Designing an antibody Fv against a death-on-curing family toxin

The target is a death-on-curing family toxin from a type II toxin-antitoxin system of Gammaproteobacteria.

Target sequence: MDELSVYYFDVSHAISLHDWIIQETGGLPGIYPDGKGKLESMLEHIKNDVYYPTFEEKLVHLIYSINKLHIFLDGNKRSSLVLANYLLELNGYDYCIKSFLLKWKISLFGLPKVK

Starting design: VH: QVQLQQSGADLVRPGASVKLSCTASGFTYGPPIFHWVKQRPEQGLEWIGRIIPPNGRTKYAPKFQDKATLTADTSSNTAYLQLSSLTSEDTAVYYCGRDFWISSWGQGTTLTVSS VL: DIVMTQSQKLMSTSVGDRVSITCKASQIEDPDVAWYQQKPGQSPKPLIYLDSQRNTGVPDRFTGSGSGTDFTLTINNVQSDDLADYFCLQTYKTPWTFGAGTKLELK

Modelled complex:
């Protein structure tokens, strides 16, 4: 039962946003052969309110998983932040990803394979 | 790069309504967030609001909440700004912009409200 | 609403100089500042987002810096092509708000 009303983007939008930030900031576009399946599974997993009962927990897991699983060939850190900000915007939050990270004390330097 | 093409200059009478358009082309990826900005010579740049076409979510600056209506047509990748009950204070150049930080701007639409 | 104040409306400089354009936020620390360049008859051109990140194609002589309520766009080795109006924008809290602008001109 879906008690938390969250609008989610799909895997195709996630890949499109990765390609966009790479185009805007440089680096190698693309996703590993198994990356699409991993990303899709993760996006379905964060919908589970039992495991992620708050929007913030879903957002933190999104950022962490993209970096830990090395979904993209390049720019996993940038993509995780772009995707997190898009999820925030879709769900009506008033702040950008920088402010979210500061509010929740998430260290970008602790994420694996940062670009 | 996204290119944003805005509708042409318009001359309208006080009390009327007008609907300005902004069509994105040459780019199908990236955050589908359209912003609208008003510019007057003496008052500078004012953010009107933004729309996220995939779910239609909008935010407005309080100053424009009763003046402006943002809509979009996802099939044509076009955002619209409707201005109602026009007065001389609505005479301005109106820009659309796209993405999280407005990294793409349209060419602007000059609106003149005059008897 | 967060007020973004650019205290210098007009700044005079020479080609080759280093210029610093300031922007102060009224009530928020770290307002996620963007900077734009605008020339007469043109739409704004993005320079900087998130305080210090350069947009694609922006020369590295443009740098953004700042923290708390005080933010700066620095132009090193000013070129004649850099003569324009410069605006800051806070992108932290809606409504988003622009500074009034700083015009950069030759001495």
């Amino acid at each position: 039962m879906d008690e938390l009303s969250v609008y989610y983007f799909d895997v195709s939008h996630a890949i499109s946003l990765h390609d966009w930030i790479i185009q805007e900031t440089g680096g190698l576009p693309g996703i590993y052969p198994d990356g699409k399946g991993k990303l899709e599974s993760m996006l379905e997993h964060i919908k589970n309110d039992v495991y992620y009962p708050t929007f913030e927990e879903k957002l933190v897991h999104l950022i962490y998983s993209i970096n830990k699983l090395h979904i993209f060939l390049d720019g996993n850190k940038r993509s995780s932040l772009v995707l997190a900000n898009y999820l925030l915007e879709l769900n009506g939050y008033d702040y950008c990803i920088k402010s979210f990270l500061l509010k929740w004390k998430i260290s970008l330097f602790g994420l694996p394979k940062v670009k | 790069q996204v290119q944003l093409q805005q509708s042409g200059a318009d001359l309208v009478r006080p009390g009327a309504s007008v609907k300005l358009s902004c069509t994105a082309s040459g780019f199908t990826y990236g955050p589908p967030i359209f912003h609208w900005v008003k510019q007057r010579p003496e008052q500078g740049l004012e953010w009107i609001g933004r729309i996220i076409p995939p779910n239609g979510r909008t935010k407005y600056a309080p100053k424009f909440q009763d003046k402006a209506t943002l809509t979009a047509d996802t099939s044509s990748n076009t955002a619209y700004l409707q201005l109602s009950s026009l007065t001389s204070e609505d005479t301005a150049v109106y820009y659309c912009g796209r993405d999280f930080w407005i990294s793409s701007w349209g060419q602007g639409t000059t609106l003149t409200v005059s008897s | 609403d967060i007020v973004m104040t650019q205290s210098q409306k007009l700044m005079s400089t020479s080609v080759g100089d280093r210029v610093s354009i300031t922007c102060k936020a009224s009530q928020i620390e770290d307002p996620d500042v963007a900077w734009y360049q605008q020339k007469p008859g043109q739409s704004p051109k993005p320079l900087i987002y998130l305080d210090s990140q350069r947009n694609t194609g922006v020369p590295d002589r443009f740098t953004g810096s700042g923290s708390g309520t005080d933010f700066t766009l620095t132009i090193n080795n000013v070129q004649s092509d850099d003569l324009a109006d410069y605006f800051c924008l806070q992108t932290y809290k809606t409504p988003w708000t622009f500074g009034a602008g700083t015009k950069l001109e030759l001495k």

All structures and binding outcomes here are computed predictions, with no measurements behind them. Numbering runs sequentially along each chain. Binder residues are labelled heavy-chain or light-chain, and unlabelled residues are the target's.

In the starting design, heavy-chain Pro31, Asp99 and Trp101 surround Trp20, while heavy-chain Phe100 lies along the helix bearing Val82, Asn85, Tyr86 and Glu89. Salt bridges join heavy-chain Arg50 to Glu89, heavy-chain Lys59 to Asp94, and light-chain Asp32 and Asp51 to Lys98. Each step modifies the best design so far, and only improvements carry forward.

1. The replacements are heavy-chain I52V and K59M and light-chain P31V. The isoleucine touches Glu89 and Leu90, the lysine Gly92 and Asp94, and the proline nothing steadily. The predicted effect on binding is an impairment. Methionine gives up the salt bridge, while light-chain Val31 gains a backbone hydrogen bond to Lys98. These contacts do not single out a cause.

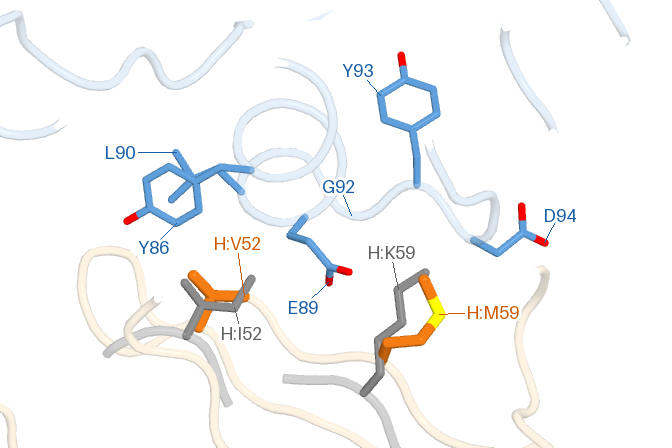
Heavy-chain K59M and I52V near target Glu89, Leu90 and Asp94, with old side chains gray, new ones orange and target residues blue. Dashes in these pictures mark polar contacts in a single prediction; the text goes by what most predictions agree on, which may be fewer bonds.

2. Heavy-chain K59M returns with light-chain D32E and K93F. The light-chain aspartate contacts Cys96 and Lys98, and the light-chain lysine grazes Asp94. Judged against the starting design, this set confers greatly improved predicted binding and is kept. Phenylalanine lies against Asp94 and Tyr95, and methionine against Gly92 and Asp94. Covering this loop may outweigh the lost salt bridges, though the credit cannot be divided.

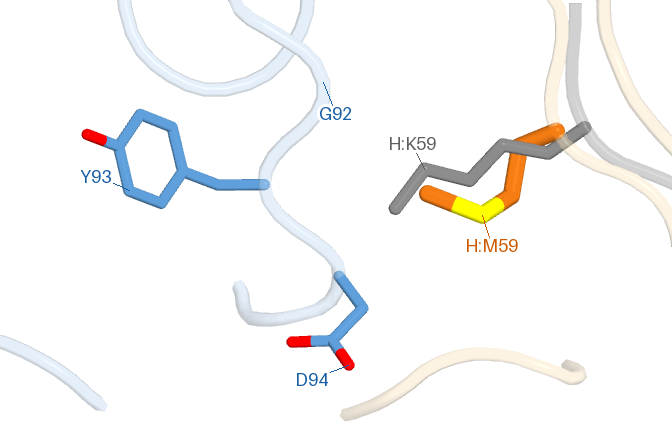
Heavy-chain K59M beside target Gly92, Tyr93 and Asp94.

3. Next come heavy-chain Y29D and I33P and light-chain T94S. The tyrosine contacts Ser16 and Trp20, the isoleucine brushes Tyr86 and Glu89, and the threonine pairs backbones with Asp94. The modelled interaction suffers badly. The variant cannot be placed reliably, so contacts offer no explanation.

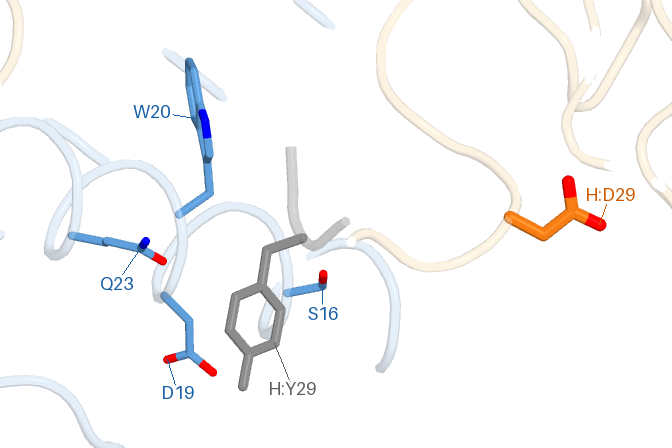
Heavy-chain Y29D, overlaid on the earlier design's pose, near target Ser16 and Trp20.

4. This step combines heavy-chain R50I with light-chain Y92S and F93K. The arginine pairs with Glu89, the tyrosine covers Cys96, Lys98 and Ser99, and the phenylalanine covers Asp94 and Tyr95. The prediction is a large impairment. The new residues only skim the target, suggesting that too much packing around the loop is lost.

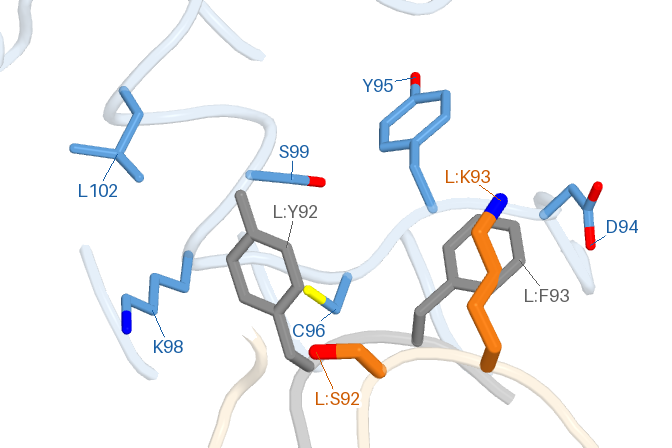
Light-chain Y92S and F93K near target Asp94, Tyr95 and Cys96.

5. Heavy-chain Y29H, G30Q and P54A replace a tyrosine on Trp20, a glycine grazing Leu17 and Trp20, and a proline whose backbone bonds to Tyr7. Against the best design so far, they confer sharply diminished predicted binding. No dependable arrangement emerges, leaving the cause open.

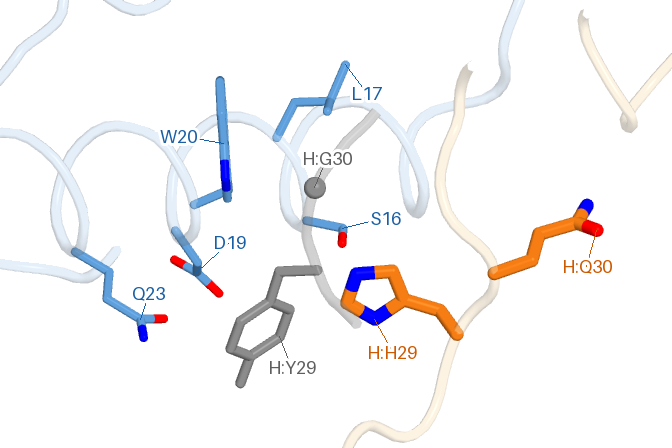
Heavy-chain Y29H and G30Q, overlaid on the earlier design's pose, near target Leu17 and Trp20.

6. Heavy-chain P32R and F100L accompany light-chain Y92A. The proline rests on Tyr86, the phenylalanine spans Trp20 and the Tyr86 helix, and the tyrosine covers Cys96, Lys98 and Ser99. The computed interaction suffers. Arginine finds no steady partner, leucine reaches only Trp20 and Val82, and alanine keeps just a backbone bond to Cys96. Reduced packing is the likely cost.

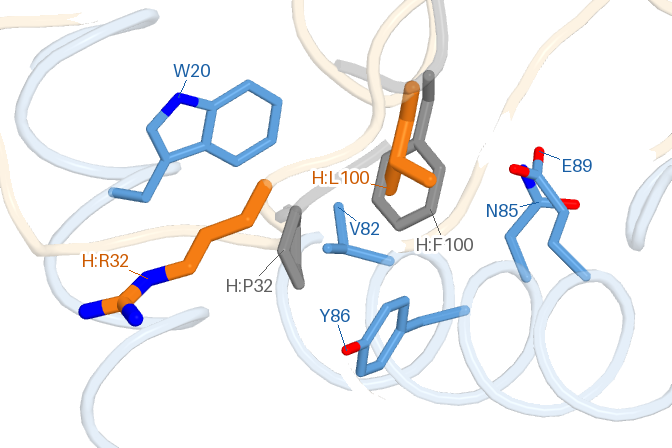
Heavy-chain F100L and P32R near target Trp20, Val82 and Tyr86.

7. The replacements are heavy-chain Y29T and F34Y and light-chain F93S. The tyrosine contacts Ser16 and Trp20, heavy-chain Phe34 has no steady partner, and light-chain Phe93 covers Asp94 and Tyr95. A large impairment is predicted. Threonine and serine make only glancing contact, perhaps because small polar groups cannot cover the target's aromatic rings.

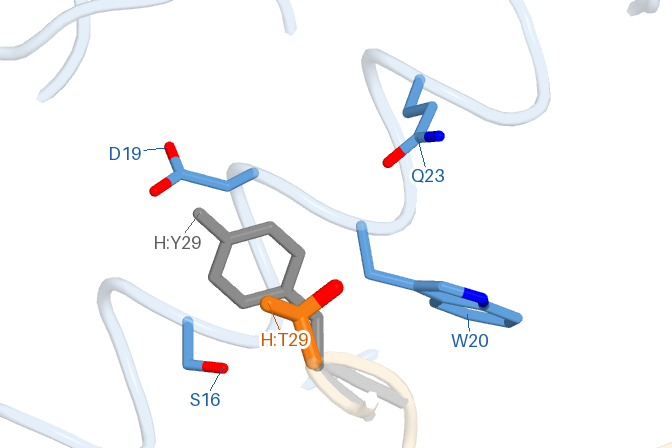
Heavy-chain Y29T near target Ser16, Trp20 and Gln23.

8. Heavy-chain I52F joins light-chain D51I and F93Y. The isoleucine touches Glu89 and Leu90, the aspartate pairs with Lys98, and the phenylalanine covers Asp94 and Tyr95. Compared with the best design so far, predicted binding is much diminished. Heavy-chain Phe52 adds Tyr86, but the Lys98 salt bridge disappears and light-chain Tyr93 holds no steady contact. Either loss could contribute.

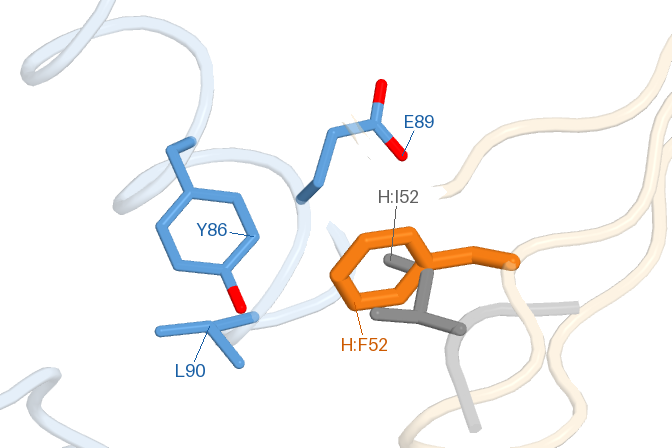
Heavy-chain I52F beside target Tyr86, Glu89 and Leu90.

9. Heavy-chain P31I and F100A come with light-chain F93L. The proline touches Leu17 and Trp20, heavy-chain Phe100 spans the helices, and light-chain Phe93 covers the loop. The modelled interaction suffers greatly. Isoleucine adds Val82 and Tyr86 and leucine preserves the loop contacts, but alanine scarcely reaches Trp20. Extra bulk nearby seems unable to substitute for the ring at heavy-chain position 100.

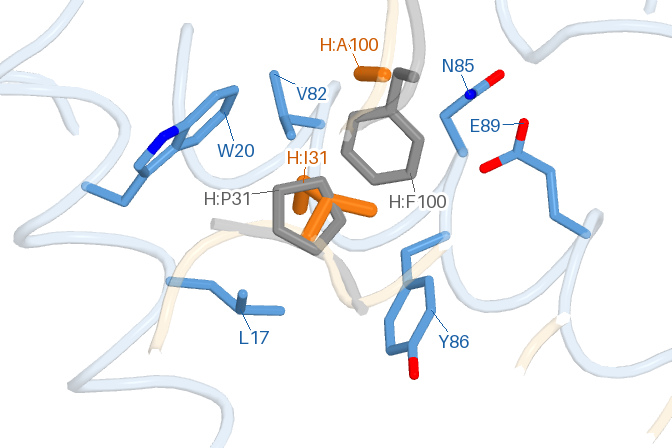
Heavy-chain P31I and F100A near target Leu17, Trp20 and Tyr86.

10. This step makes heavy-chain F34Y and light-chain P31V and Y49F. The phenylalanine has no steady contact, the proline's backbone bonds to Lys98, and the framework tyrosine brushes Glu24 and Thr25. The prediction is an improvement, and all three are kept. Light-chain Phe49 settles on Thr25, valine retains the backbone bond, and light-chain Asp30 and Glu32 gain packing against Leu102 and Lys98 respectively. A closer light-chain fit may explain the gain.

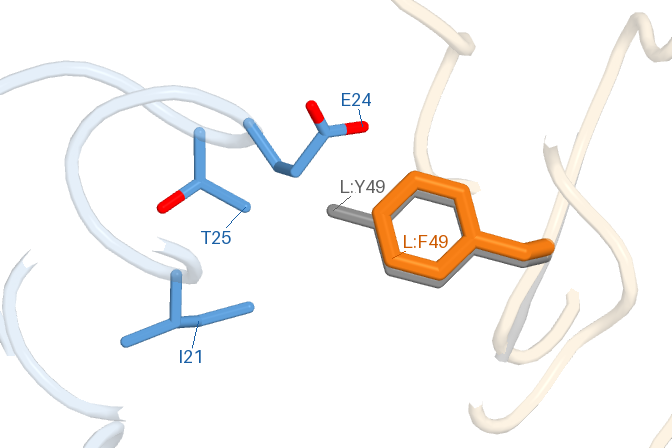
Light-chain Y49F near target Ile21, Glu24 and Thr25.

11. Heavy-chain I33T joins light-chain F49G and Y92M. The isoleucine touches Tyr86, the phenylalanine Thr25, and the tyrosine Cys96, Lys98 and Ser99. Judged against the best design so far, they confer essentially no change in predicted binding and are not kept. Methionine reproduces the tyrosine's contacts, and threonine hydrogen-bonds to Glu89, possibly offsetting the lost Thr25 contact.

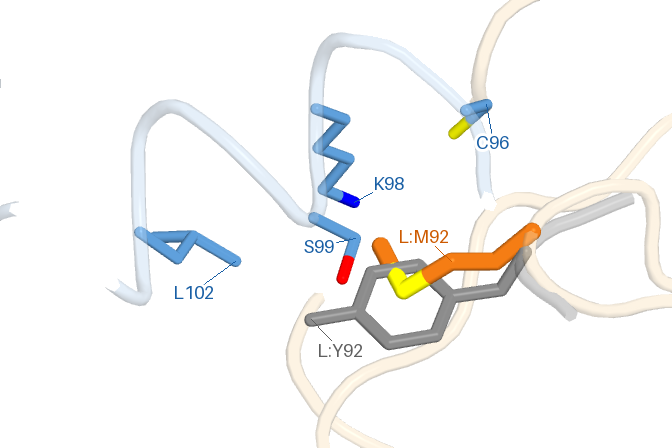
Light-chain Y92M beside target Cys96, Lys98 and Ser99.

12. Light-chain D30E, E32D and Y92F replace an aspartate on Leu102, a glutamate on Lys98, and the tyrosine on Cys96, Lys98 and Ser99. The computed interaction suffers severely. Both acids keep their partners, but phenylalanine no longer packs against Cys96 or Lys98. That may contribute, although such modest changes hardly explain so large a drop.

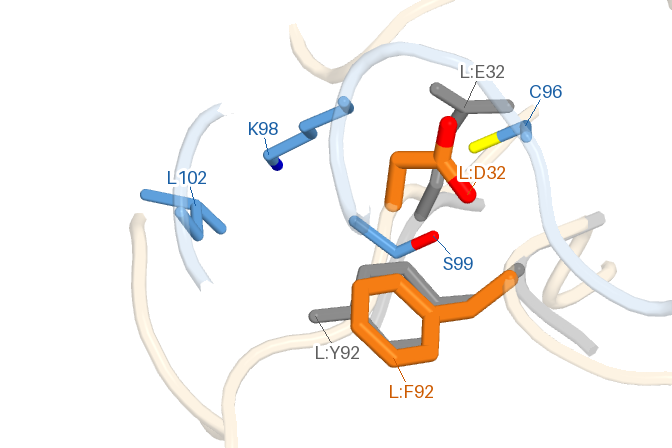
Light-chain Y92F and E32D near target Cys96, Lys98 and Ser99.

13. Next are heavy-chain Y29I, R50Y and D99N. The tyrosine and aspartate touch Trp20, while the arginine bonds to Glu89 and the Tyr93 backbone. The prediction is a wash, so the set is dropped. Isoleucine and asparagine both stay on Trp20, and isoleucine adds Ser16 and Asp19. The Glu89 salt bridge is lost, so it appears dispensable or compensated here.

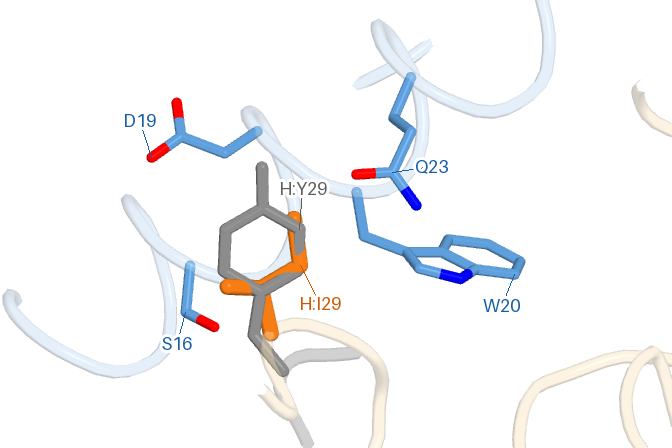
Heavy-chain Y29I near target Ser16, Asp19 and Trp20.

14. Light-chain D30K, T56A and F93L replace an aspartate on Leu102, a threonine grazing Gln23 and Glu24, and a phenylalanine on Tyr95. Relative to the best design so far, they confer diminished predicted binding. Contacts change little and do not explain this, though added positive charge near Lys98 could be unfavorable.

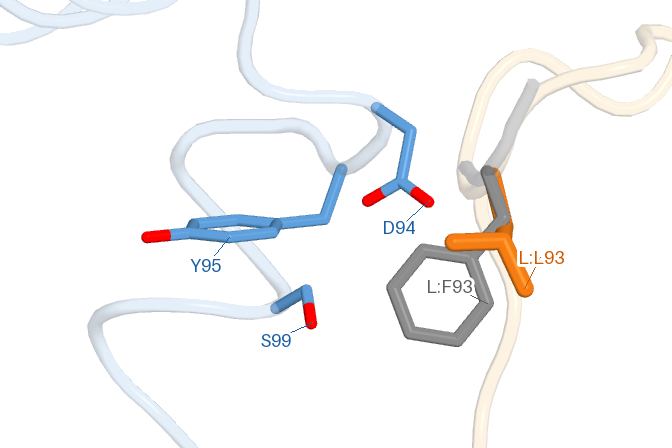
Light-chain F93L near target Asp94, Tyr95 and Ser99.

15. Heavy-chain P54A and F100I accompany light-chain Y92E. The proline bonds to Tyr7, the phenylalanine touches Trp20, Val82, Tyr86 and Glu89, and the tyrosine covers Cys96, Lys98 and Ser99. The modelled interaction suffers heavily. Alanine keeps the backbone bond and glutamate adds hydrogen bonds, but isoleucine retains only Tyr86. The new polar contacts probably cannot repay the lost helix packing.

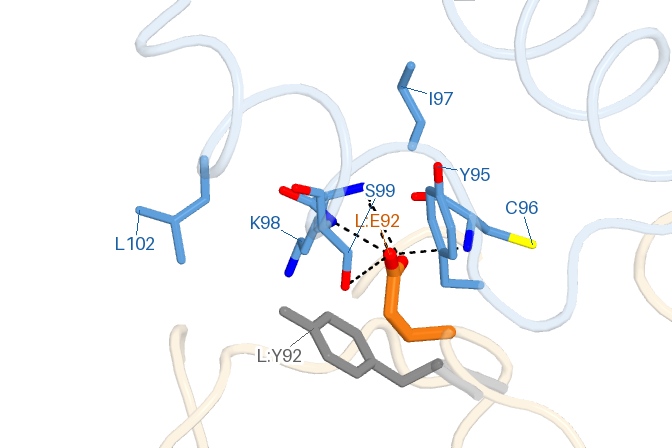
Light-chain Y92E near target Cys96, Lys98 and Ser99.

16. Heavy-chain I52V and P53L come with light-chain W96Y. The isoleucine touches Glu89 and Leu90, while the proline and tryptophan have no steady partners. An improvement is predicted, and the set is kept. Valine adds Tyr86, the leucine backbone hydrogen-bonds to Tyr86, and the new tyrosine brushes Glu89. Heavy-chain Pro54 trades its hydrogen bond for packing against Tyr7 and His13, suggesting that its loop reseats favorably.

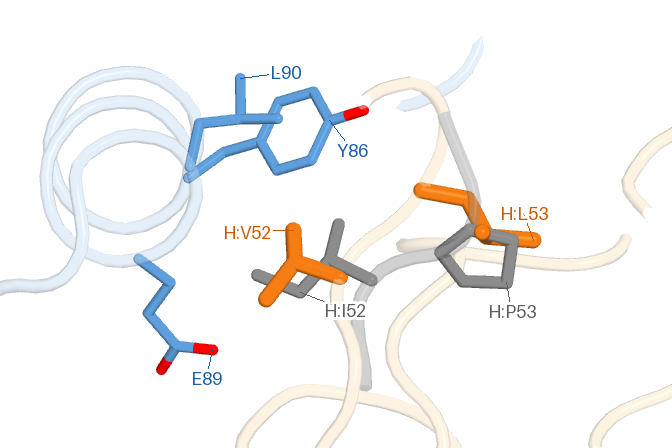
Heavy-chain I52V and P53L beside target Tyr86, Glu89 and Leu90.

The best design overall comes from step 16 and is predicted to bind far better than the start. It carries heavy-chain F34Y, I52V, P53L and K59M, and light-chain P31V, D32E, Y49F, K93F and W96Y. These include every replacement from step 1, so a losing combination need not condemn its members.

Final design: VH: QVQLQQSGADLVRPGASVKLSCTASGFTYGPPIYHWVKQRPEQGLEWIGRIVLPNGRTMYAPKFQDKATLTADTSSNTAYLQLSSLTSEDTAVYYCGRDFWISSWGQGTTLTVSS VL: DIVMTQSQKLMSTSVGDRVSITCKASQIEDVEVAWYQQKPGQSPKPLIFLDSQRNTGVPDRFTGSGSGTDFTLTINNVQSDDLADYFCLQTYFTPYTFGAGTKLELK

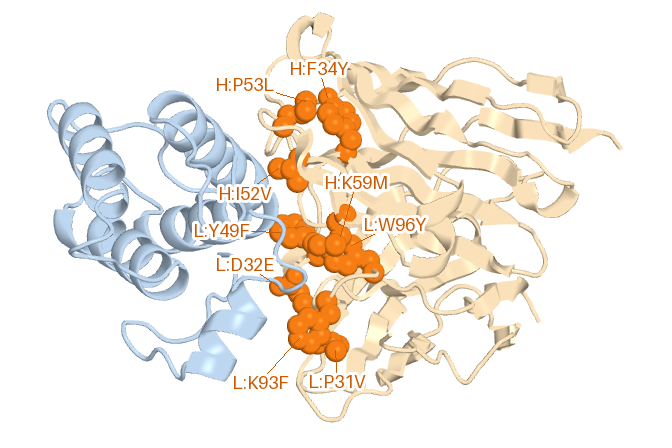
The final complex, with the target pale blue, the binder pale orange and side chains that differ from the start as orange spheres.

The predictions favor broad packing across both the target's helices and its loop. On the helices, they favor phenylalanine at heavy-chain position 100, spanning Trp20 and Tyr86, and tyrosine or isoleucine at heavy-chain 29. Compact valine at heavy-chain 52, with leucine following it, suits the surface around Tyr86 and Leu90.

From Asp94 to Ser99, they favor methionine at heavy-chain 59, phenylalanine at light-chain 93, and tyrosine or methionine at light-chain 92. Acidic residues at light-chain 30, 32 and 51 suit the surroundings of Lys98.

Since replacements always come in groups, each preference is an inference. On that basis, the predictions argue against smaller aliphatic residues at heavy-chain 100, small polar residues at heavy-chain 29 or light-chain 92 and 93, and stripping away the acids around Lys98.